A small greasy patch surrounded by charged and polar groups poses an awkward chemical problem: a binder must cover the hydrocarbon without stranding the groups that would rather stay in water. Such a site lay on this target, a helix-turn-helix protein from Sphingobacteriaceae, and the binder was a nanobody. All structures and outcomes here were computed, and no effect on binding was measured at the bench.

Target sequence: MAKKEKKEPIYRIGAILAEQGVKKEVFAGLVGVNSGTVSEWINHKGYPEASRLPKIAEVLNVNRQLLLIETKPKEGKSPAQIKTEEKETR

Starting nanobody: QVKLQESGGGLVQPGESLTLSCAVSVRLSNVGWMGWYRQAPGKQREMVASILRSGEEVYLDSVKGRFTVSRDNTKNTVKLQMNSLKPEDTAIYYCNAHLRRRGRVRTYWGQGTQVTVSS

Predicted structure:
Amino acid sequence: MAKKEKKEPIYRIGAILAEQGVKKEVFAGLVGVNSGTVSEWINHKGYPEASRLPKIAEVLNVNRQLLLIETKPKEGKSPAQIKTEEKETR
Amino acid sequence: QVKLQESGGGLVQPGESLTLSCAVSVRLSNVGWMGWYRQAPGKQREMVASILRSGEEVYLDSVKGRFTVSRDNTKNTVKLQMNSLKPEDTAIYYCNAHLRRRGRVRTYWGQGTQVTVSS
């Protein structure tokens, strides 16, 4: 059987789980999906439905926007802007 | 340091009841979800029951209708009422809590309490 192809990384769910020490199986049970579905999200082979994002954010205790991989518009940035963005990761 | 302490485990006969309690060293208002997990010898740890910040309860299918999870924010405790106990419920029961401190969200586990239902 063909394996699912990797998709563009959009969500940082796997990173958040690792930061918080939450096992994939625990998260799956709390959200109401199987562990394979969570594996796909973590490995960027599938996306959660948008309707699940409030529940995912609740379970992870983060604002919904923190579920997304942060990006910036591509343009020339001043050194001050870069340093400010680095401090925001605190 | 965040500490979780389970109590209420023991040896019982099939059909009897136990109430497990987990005391948490921080205010439960700072706690997201809490839950009970169990691990029998030679098996993986599995979720038994969890209660979300919203109050939503999640149960393992095999314990639905027999077990009830609750949290008491005034006493900083979470409880698991276990009714109609069966030998297959024999395990070490762990509580856990998912909470925010100093801007970080982490999961904490207790040391476990043994529940034995005689066969």
């Amino acid at each position: 059987m063909a394996k699912k192809e990797k998709k563009e990384p959009i969500y940082r769910i796997g990173a958040i789980l690792a930061e918080q020490g939450v096992k994939k199986e625990v998260f799956a049970g709390l959200v109401g999906v199987n562990s394979g579905t969570v594996s796909e999200w973590i490995n960027h082979k599938g996306y959660p439905e948008a309707s699940r994002l409030p529940k995912i954010a609740e379970v992870l205790n983060v604002n919904r926007q923190l579920l997304l991989i942060e990006t910036k518009p591509k343009e020339g940035k001043s050194p001050a802007q870069i340093k400010t963005e680095e401090k925001e990761t605190r | 340091q965040v500490k979780l302490q389970e109590s209420g485990g023991g040896l019982v006969q099939p059909g009897e009841s136990l109430t497990l309690s987990c005391a948490v060293s921080v205010r439960l208002s700072n706690v997201g979800w809490m839950g009970w997990y169990r691990q029998a010898p030679g098996k993986q740890r599995e979720m038994v029951a969890s209660i979300l910040r919203s109050g939503e309860e999640v149960y393992l299918d095999s314990v639905k209708g027999r077990f009830t999870v609750s949290r008491d924010n005034t006493k900083n405790t979470v409880k698991l009422q276990m009714n109609s106990l069966k030998p297959e419920d024999t395990a070490i029961y762990y509580c856990n809590a998912h909470l925010r401190r100093r801007g970080r969200v982490r999961t904490y586990w207790g040391q476990g309490t043994q529940v034995t239902v005689s066969s």

Numbering runs sequentially along each chain, without an antibody scheme. At the outset, binder Trp33 lay against target Val22, Val26, Leu30 and Val59, binder CDR2 met target Lys55 and Glu58, and CDR3 gathered around target Gln20. Each design made swaps in the nanobody and was compared with the parent, the best design up to that point.

## Design 1: CDR1 and CDR3

With p.Gly32Asn/p.Arg102Asn, the modelled interface improved. In CDR1, Gly32 had made no lasting contact, whereas Asn32 hydrogen-bonded to the backbone of target Glu58 and Val59 and rested against target Asn61. An amide suits a helix end, where backbone carbonyls often lack partners. CDR3 position 102 stayed clear of the target with either residue, and CDR2 gave up some contact with target Lys55 and Glu58. Asn32 was the likelier contributor, though the swaps were not separated. Both were carried forward.

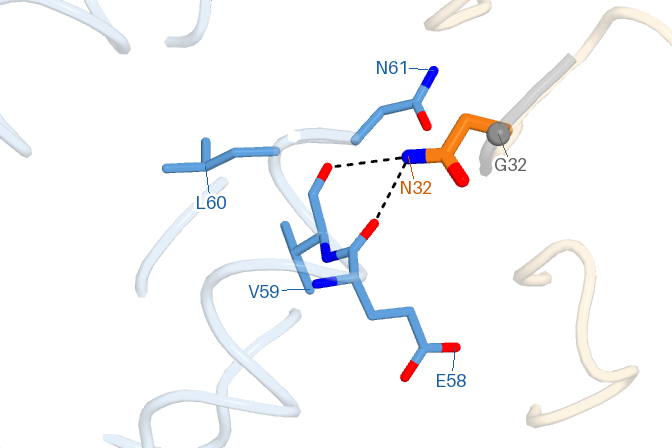
Binder p.Gly32Asn beside target Glu58, Val59, Leu60 and Asn61, with the old residue gray, the new one orange and the target blue. Here and below, any dashes link polar atoms that lie close in one sampled model; a bond that most other predictions lack is treated as absent in the text.

## Design 2: position 30

The swap p.Asn30Asp was predicted to be harmless, with no clear gain. Neither the amide nor the carboxylate at this CDR1 position engaged the target steadily, so the added charge presumably had little to act on. The parent was kept.

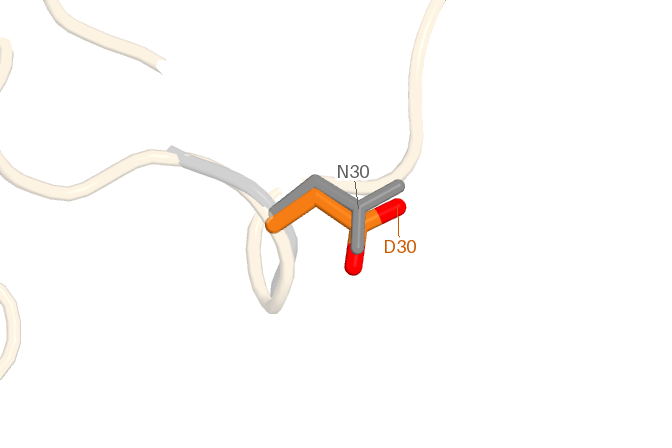
Binder p.Asn30Asp, with no target residue near enough to draw.

## Design 3: position 54

The p.Ser54Asn design came out behind in the prediction. In CDR2, the parent's Ser54 only grazed target Glu58, while Asn54 hydrogen-bonded to it. That contact does not explain the setback, although a bond to an exposed carboxylate may gain little over the water it replaces. Ser54 stayed.

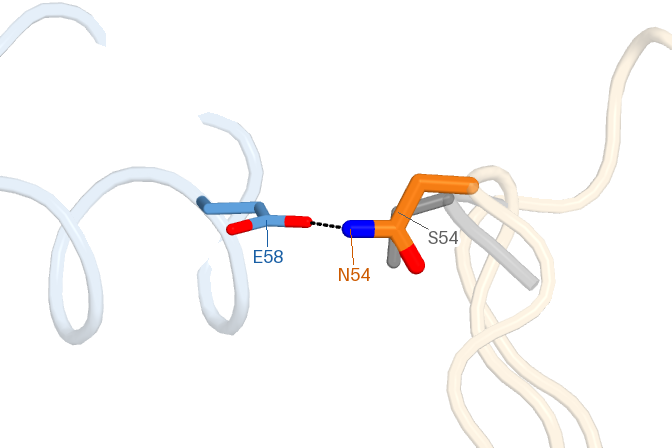
Binder p.Ser54Asn next to target Glu58.

## Design 4: position 32

After p.Asn32Ile, the modelled interface deteriorated. Isoleucine still leaned on target Asn61, but the hydrogen bonds to the backbone of target Glu58 and Val59 were gone. Despite some new contacts elsewhere, CDR3 also lost its packing on target Leu60 and hydrogen bonds to the backbone of target Gln20 and Asn61. The result suggested that a polar group served this spot better than hydrocarbon, and Asn32 was retained.

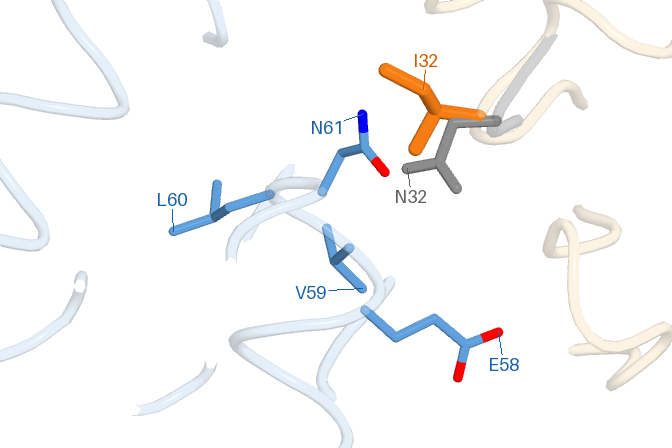
Binder p.Asn32Ile alongside target Glu58, Val59, Leu60 and Asn61.

## Design 5: two CDR2 positions

The pair p.Ser50Lys/p.Ser54Gln was predicted to be severely damaging. The two serines had only brushed target Leu30 and Glu58, respectively, and the variant could not be placed reliably on the target. A long, charged lysine beside a leucine was a plausible culprit, but the glutamine could not be excluded. Neither was kept.

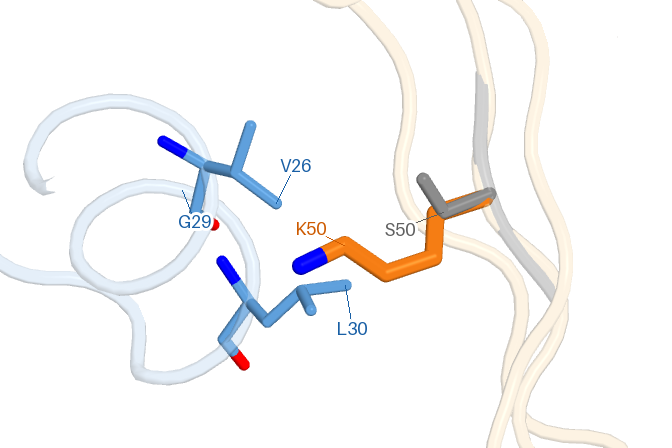
Binder p.Ser50Lys overlaid on the parent's pose, near target Val26, Gly29 and Leu30.

## Design 6: position 28

The p.Leu28Val design outperformed its parent in silico. Neither side chain at this CDR1 position made persistent contact with the target, although framework Met47 now packed against target Gly29. The shorter, beta-branched valine may have altered how the loop sat, but the contacts left the cause unclear. This became the parent.

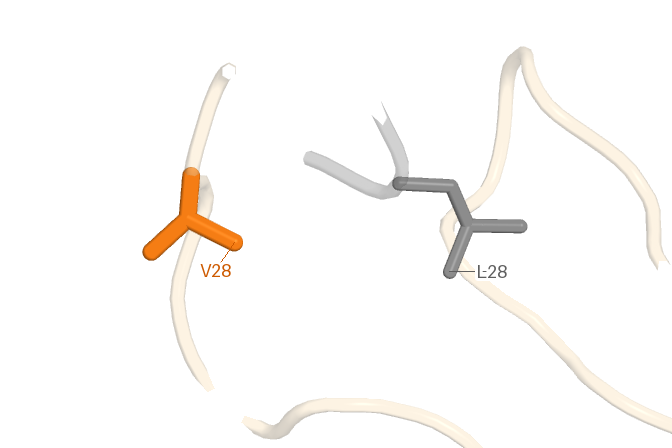
Binder p.Leu28Val, with the earlier binder overlaid on the new pose and no target residue close enough to show.

## Design 7: position 96

The swap p.Asn96Phe was predicted to be advantageous. At the base of CDR3, Asn96 had hardly reached target Val26, whereas the phenyl ring packed against it, pairing one nonpolar surface with another. The framework joined in, with Tyr37 meeting target Lys23 and Arg45 meeting target Lys23 and Glu25. Binder Arg100 lost its hydrogen bond to the backbone of target Asn61, apparently an affordable price. Phe96 was carried forward.

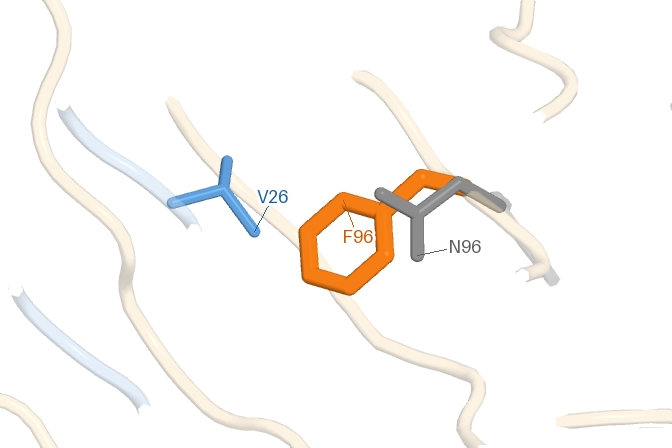
Binder p.Asn96Phe beside target Val26.

## Design 8: position 96

With p.Phe96Arg, the modelled interface deteriorated sharply. Arginine hydrogen-bonded to the backbone of target Gly21 instead of packing on target Val26. Binder Trp33 also lost that valine, and Tyr37 lost target Lys23. Scattered new contacts, including the restored Arg100 bond, seemingly could not make up for uncovering the hydrophobic patch. Phe96 remained.

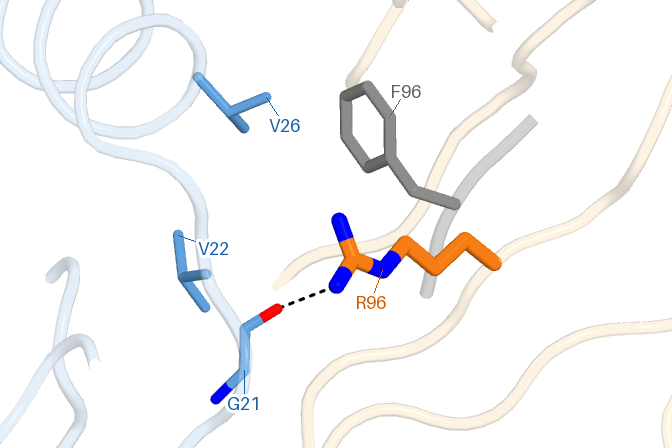
Binder p.Phe96Arg with target Gly21, Val22 and Val26.

## Design 9: positions 33 and 96

The combination p.Trp33Arg/p.Phe96Asn fell far behind in the prediction, yielding no trustworthy complex. In CDR1, Trp33 had spread over the target's hydrophobic patch and hydrogen-bonded to the backbone of target Val59, while Phe96 had covered target Val26. Earlier designs had docked with Asn96, which cast suspicion on the loss of tryptophan, though that swap was never tested alone. The parent stood.

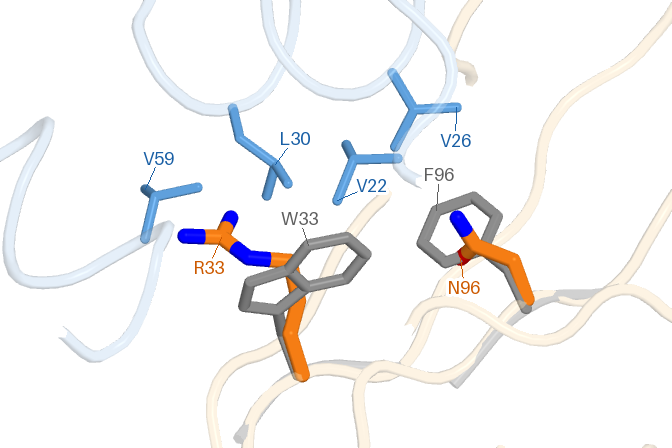
Binder p.Trp33Arg/p.Phe96Asn superimposed on the parent's pose, with target Val22, Val26, Leu30 and Val59.

## Design 10: position 105

The swap p.Val105Thr was predicted to be tolerated, leaving matters about level. Threonine has nearly the shape of valine, and both packed against target Gln20 from CDR3. Trading a methyl for a hydroxyl apparently mattered little beside this polar residue. Val105 was kept.

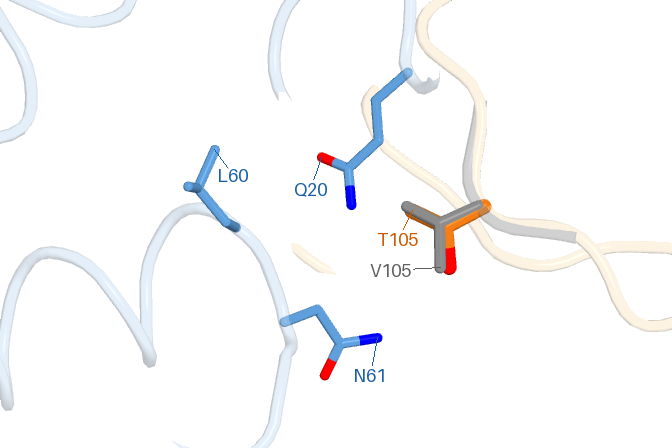
Binder p.Val105Thr near target Gln20, Leu60 and Asn61.

## Design 11: positions 50 and 105

The p.Ser50Asn/p.Val105Ala design underperformed in silico. Asn50 pressed on target Leu30, which serine had scarcely touched, and Ala105 kept valine's contact with target Gln20. An amide against a leucine may have been a poor match, or alanine may have covered too little surface. The two effects could not be disentangled, and both swaps were dropped.

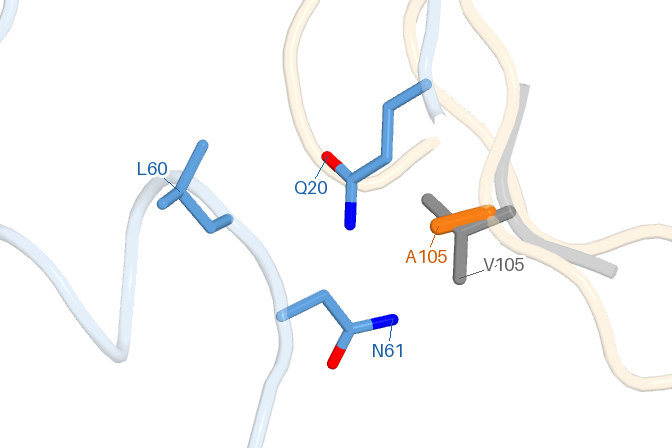
Binder p.Val105Ala near target Gln20, Leu60 and Asn61.

## Design 12: position 107

The swap p.Thr107Ile was predicted to be harmful. This CDR3 residue kept its backbone-to-backbone hydrogen bond with target Gln20 and its packing on target Val22, and it added contact with target Gly21. However, threonine's further bond to the Gln20 backbone disappeared, as did framework packing on target Lys23 and Glu25. The hydroxyl was probably worth more than the extra hydrocarbon, and Thr107 stayed.

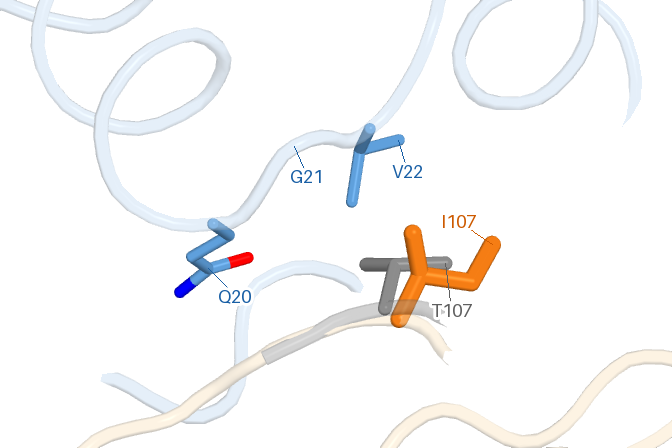
Binder p.Thr107Ile against target Gln20, Gly21 and Val22.

## Design 13: position 52

The p.Leu52Pro design underperformed badly in silico. Leu52 had rested on target Glu58, but the proline variant found no dependable binding mode. Proline removes a backbone NH and restricts the chain, so it may have distorted CDR2 as well as removing that contact. It was discarded.

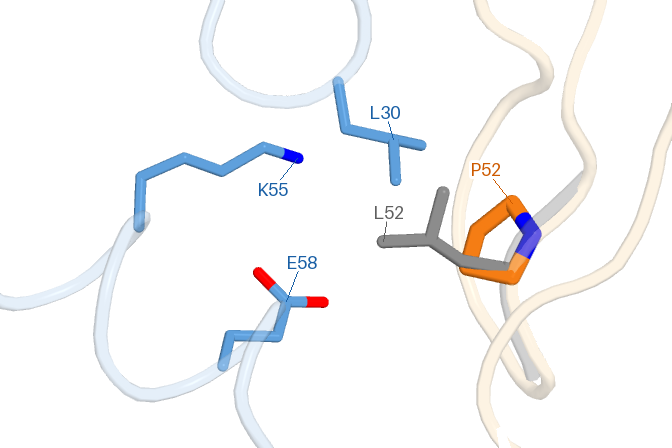
Binder p.Leu52Pro laid over the parent's pose, with target Leu30, Lys55 and Glu58.

## Design 14: position 50

The swap p.Ser50Tyr was predicted to be very harmful. Where serine had just skimmed target Leu30, tyrosine packed on target Val26 and Leu30 and hydrogen-bonded to the Val26 backbone. Meanwhile, binder Tyr37 lost target Lys23 and Val26, and Arg45 lost its packing on target Glu25. The bulky ring probably made its own contacts by displacing those of its neighbors. Ser50 was retained.

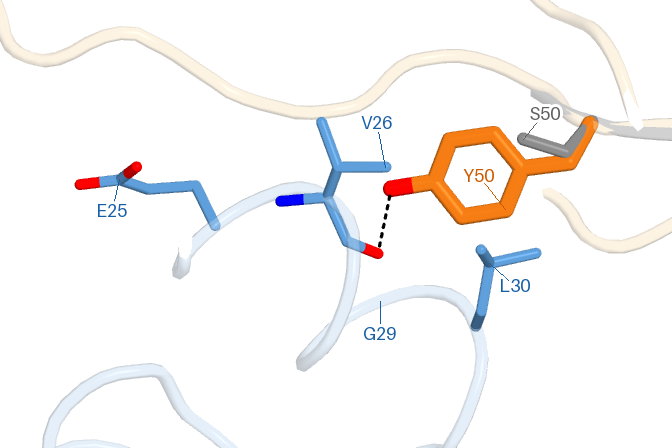
Binder p.Ser50Tyr among target Glu25, Val26, Gly29 and Leu30.

## Design 15: position 96

With p.Phe96Leu, the design came out behind in the prediction. Leucine still packed on target Val26, but binder Tyr37 lost target Lys23, and Arg45 lost both its packing and its salt bridge with target Glu25. Hydrophobicity alone seemed insufficient, and the broader ring may have helped seat the framework. Phe96 stayed.

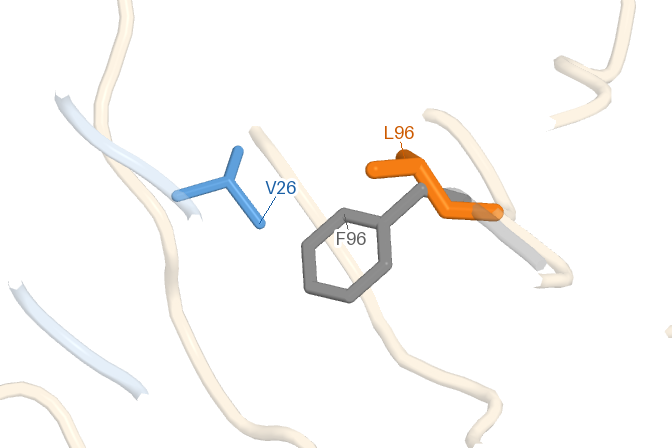
Binder p.Phe96Leu beside target Val26.

## Design 16: positions 50 and 56

After p.Ser50Ile/p.Glu56Pro, the modelled interface deteriorated greatly. Ile50 reached further than serine, packing on target Val26 and Leu30. Pro56, also in CDR2, made no stable contact, forfeiting glutamate's salt bridge with target Lys55 while ending its close approach to the like-charged target Glu58. Binder Trp33 lost its packing on target Val59, and Arg45 its packing on target Lys23 and Glu25. Crowding, the missing salt bridge or a strained backbone could each have contributed. Neither swap was adopted.

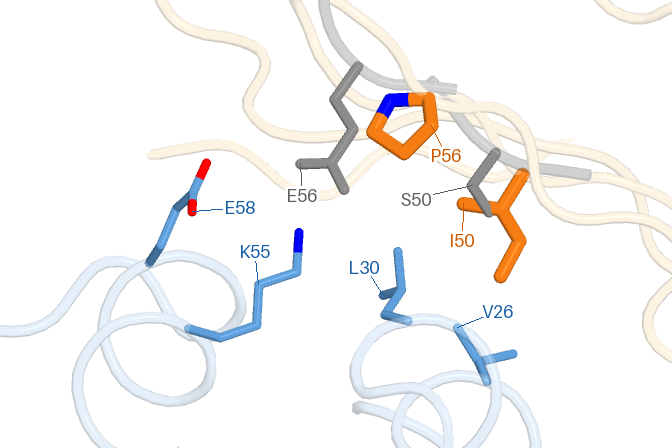
Binder p.Ser50Ile/p.Glu56Pro with target Val26, Leu30, Lys55 and Glu58.

## Design 17: position 96

The swap p.Phe96Ser was predicted to be highly damaging. Serine no longer held target Val26, and the same framework contacts were lost as with leucine. The larger setback fitted the inference that covering this valine mattered in itself. Binder Arg100 again regained its bond to target Asn61 without rescuing the design, and the parent was kept.

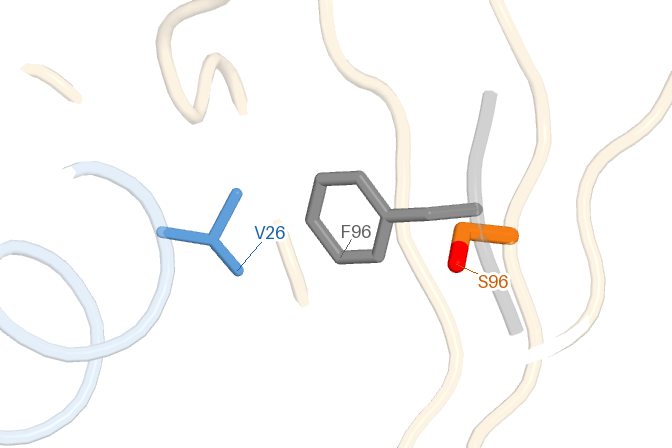
Binder p.Phe96Ser beside target Val26.

## What the target wants

The best design overall was design 7, carrying p.Leu28Val/p.Gly32Asn/p.Asn96Phe/p.Arg102Asn. It came out far ahead of the starting nanobody in the prediction, with a confidently modelled interface.

Final nanobody: QVKLQESGGGLVQPGESLTLSCAVSVRVSNVNWMGWYRQAPGKQREMVASILRSGEEVYLDSVKGRFTVSRDNTKNTVKLQMNSLKPEDTAIYYCFAHLRRNGRVRTYWGQGTQVTVSS

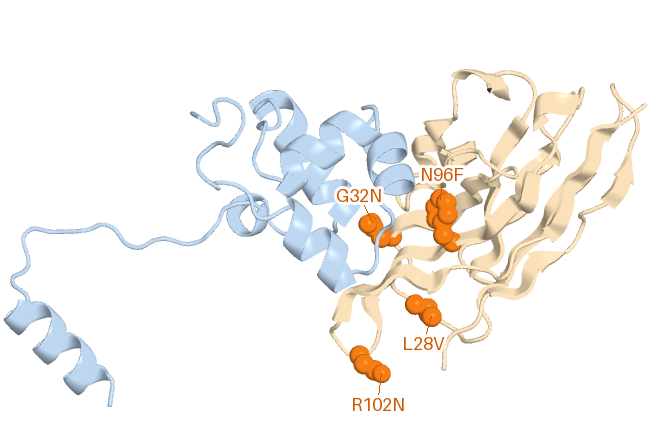
The whole final complex, with the target pale blue, the binder pale orange and the side chains that differ from the start as orange spheres.

The predictions favored aromatic cover for the target's hydrophobic patch. Binder Trp33 spanned target Val22, Val26, Leu30 and Val59, while Phe96 joined Tyr37, Met47 and Trp109 around target Val26. At binder position 96, phenylalanine did better than leucine or asparagine, and far better than serine or arginine.

Around the patch, the predictions favored compact polar side chains that reached the target's backbone: Asn32 for target Glu58 and Val59, and Thr107 for target Gln20. Binder Glu56 and Arg45 formed salt bridges with target Lys55 and Glu25, respectively, although neither was tested alone. Binder position 105 accepted valine or threonine, and Val28 was favored without any steady contact of its own.

The predictions argued against isoleucine at binder positions 32 and 107, asparagine at 54 and proline at 52. They also favored leaving Ser50 small, since every design that enlarged it fell behind, though only tyrosine was tried alone. A new contact was not enough to earn a better prediction, particularly when it came at the expense of those already in place.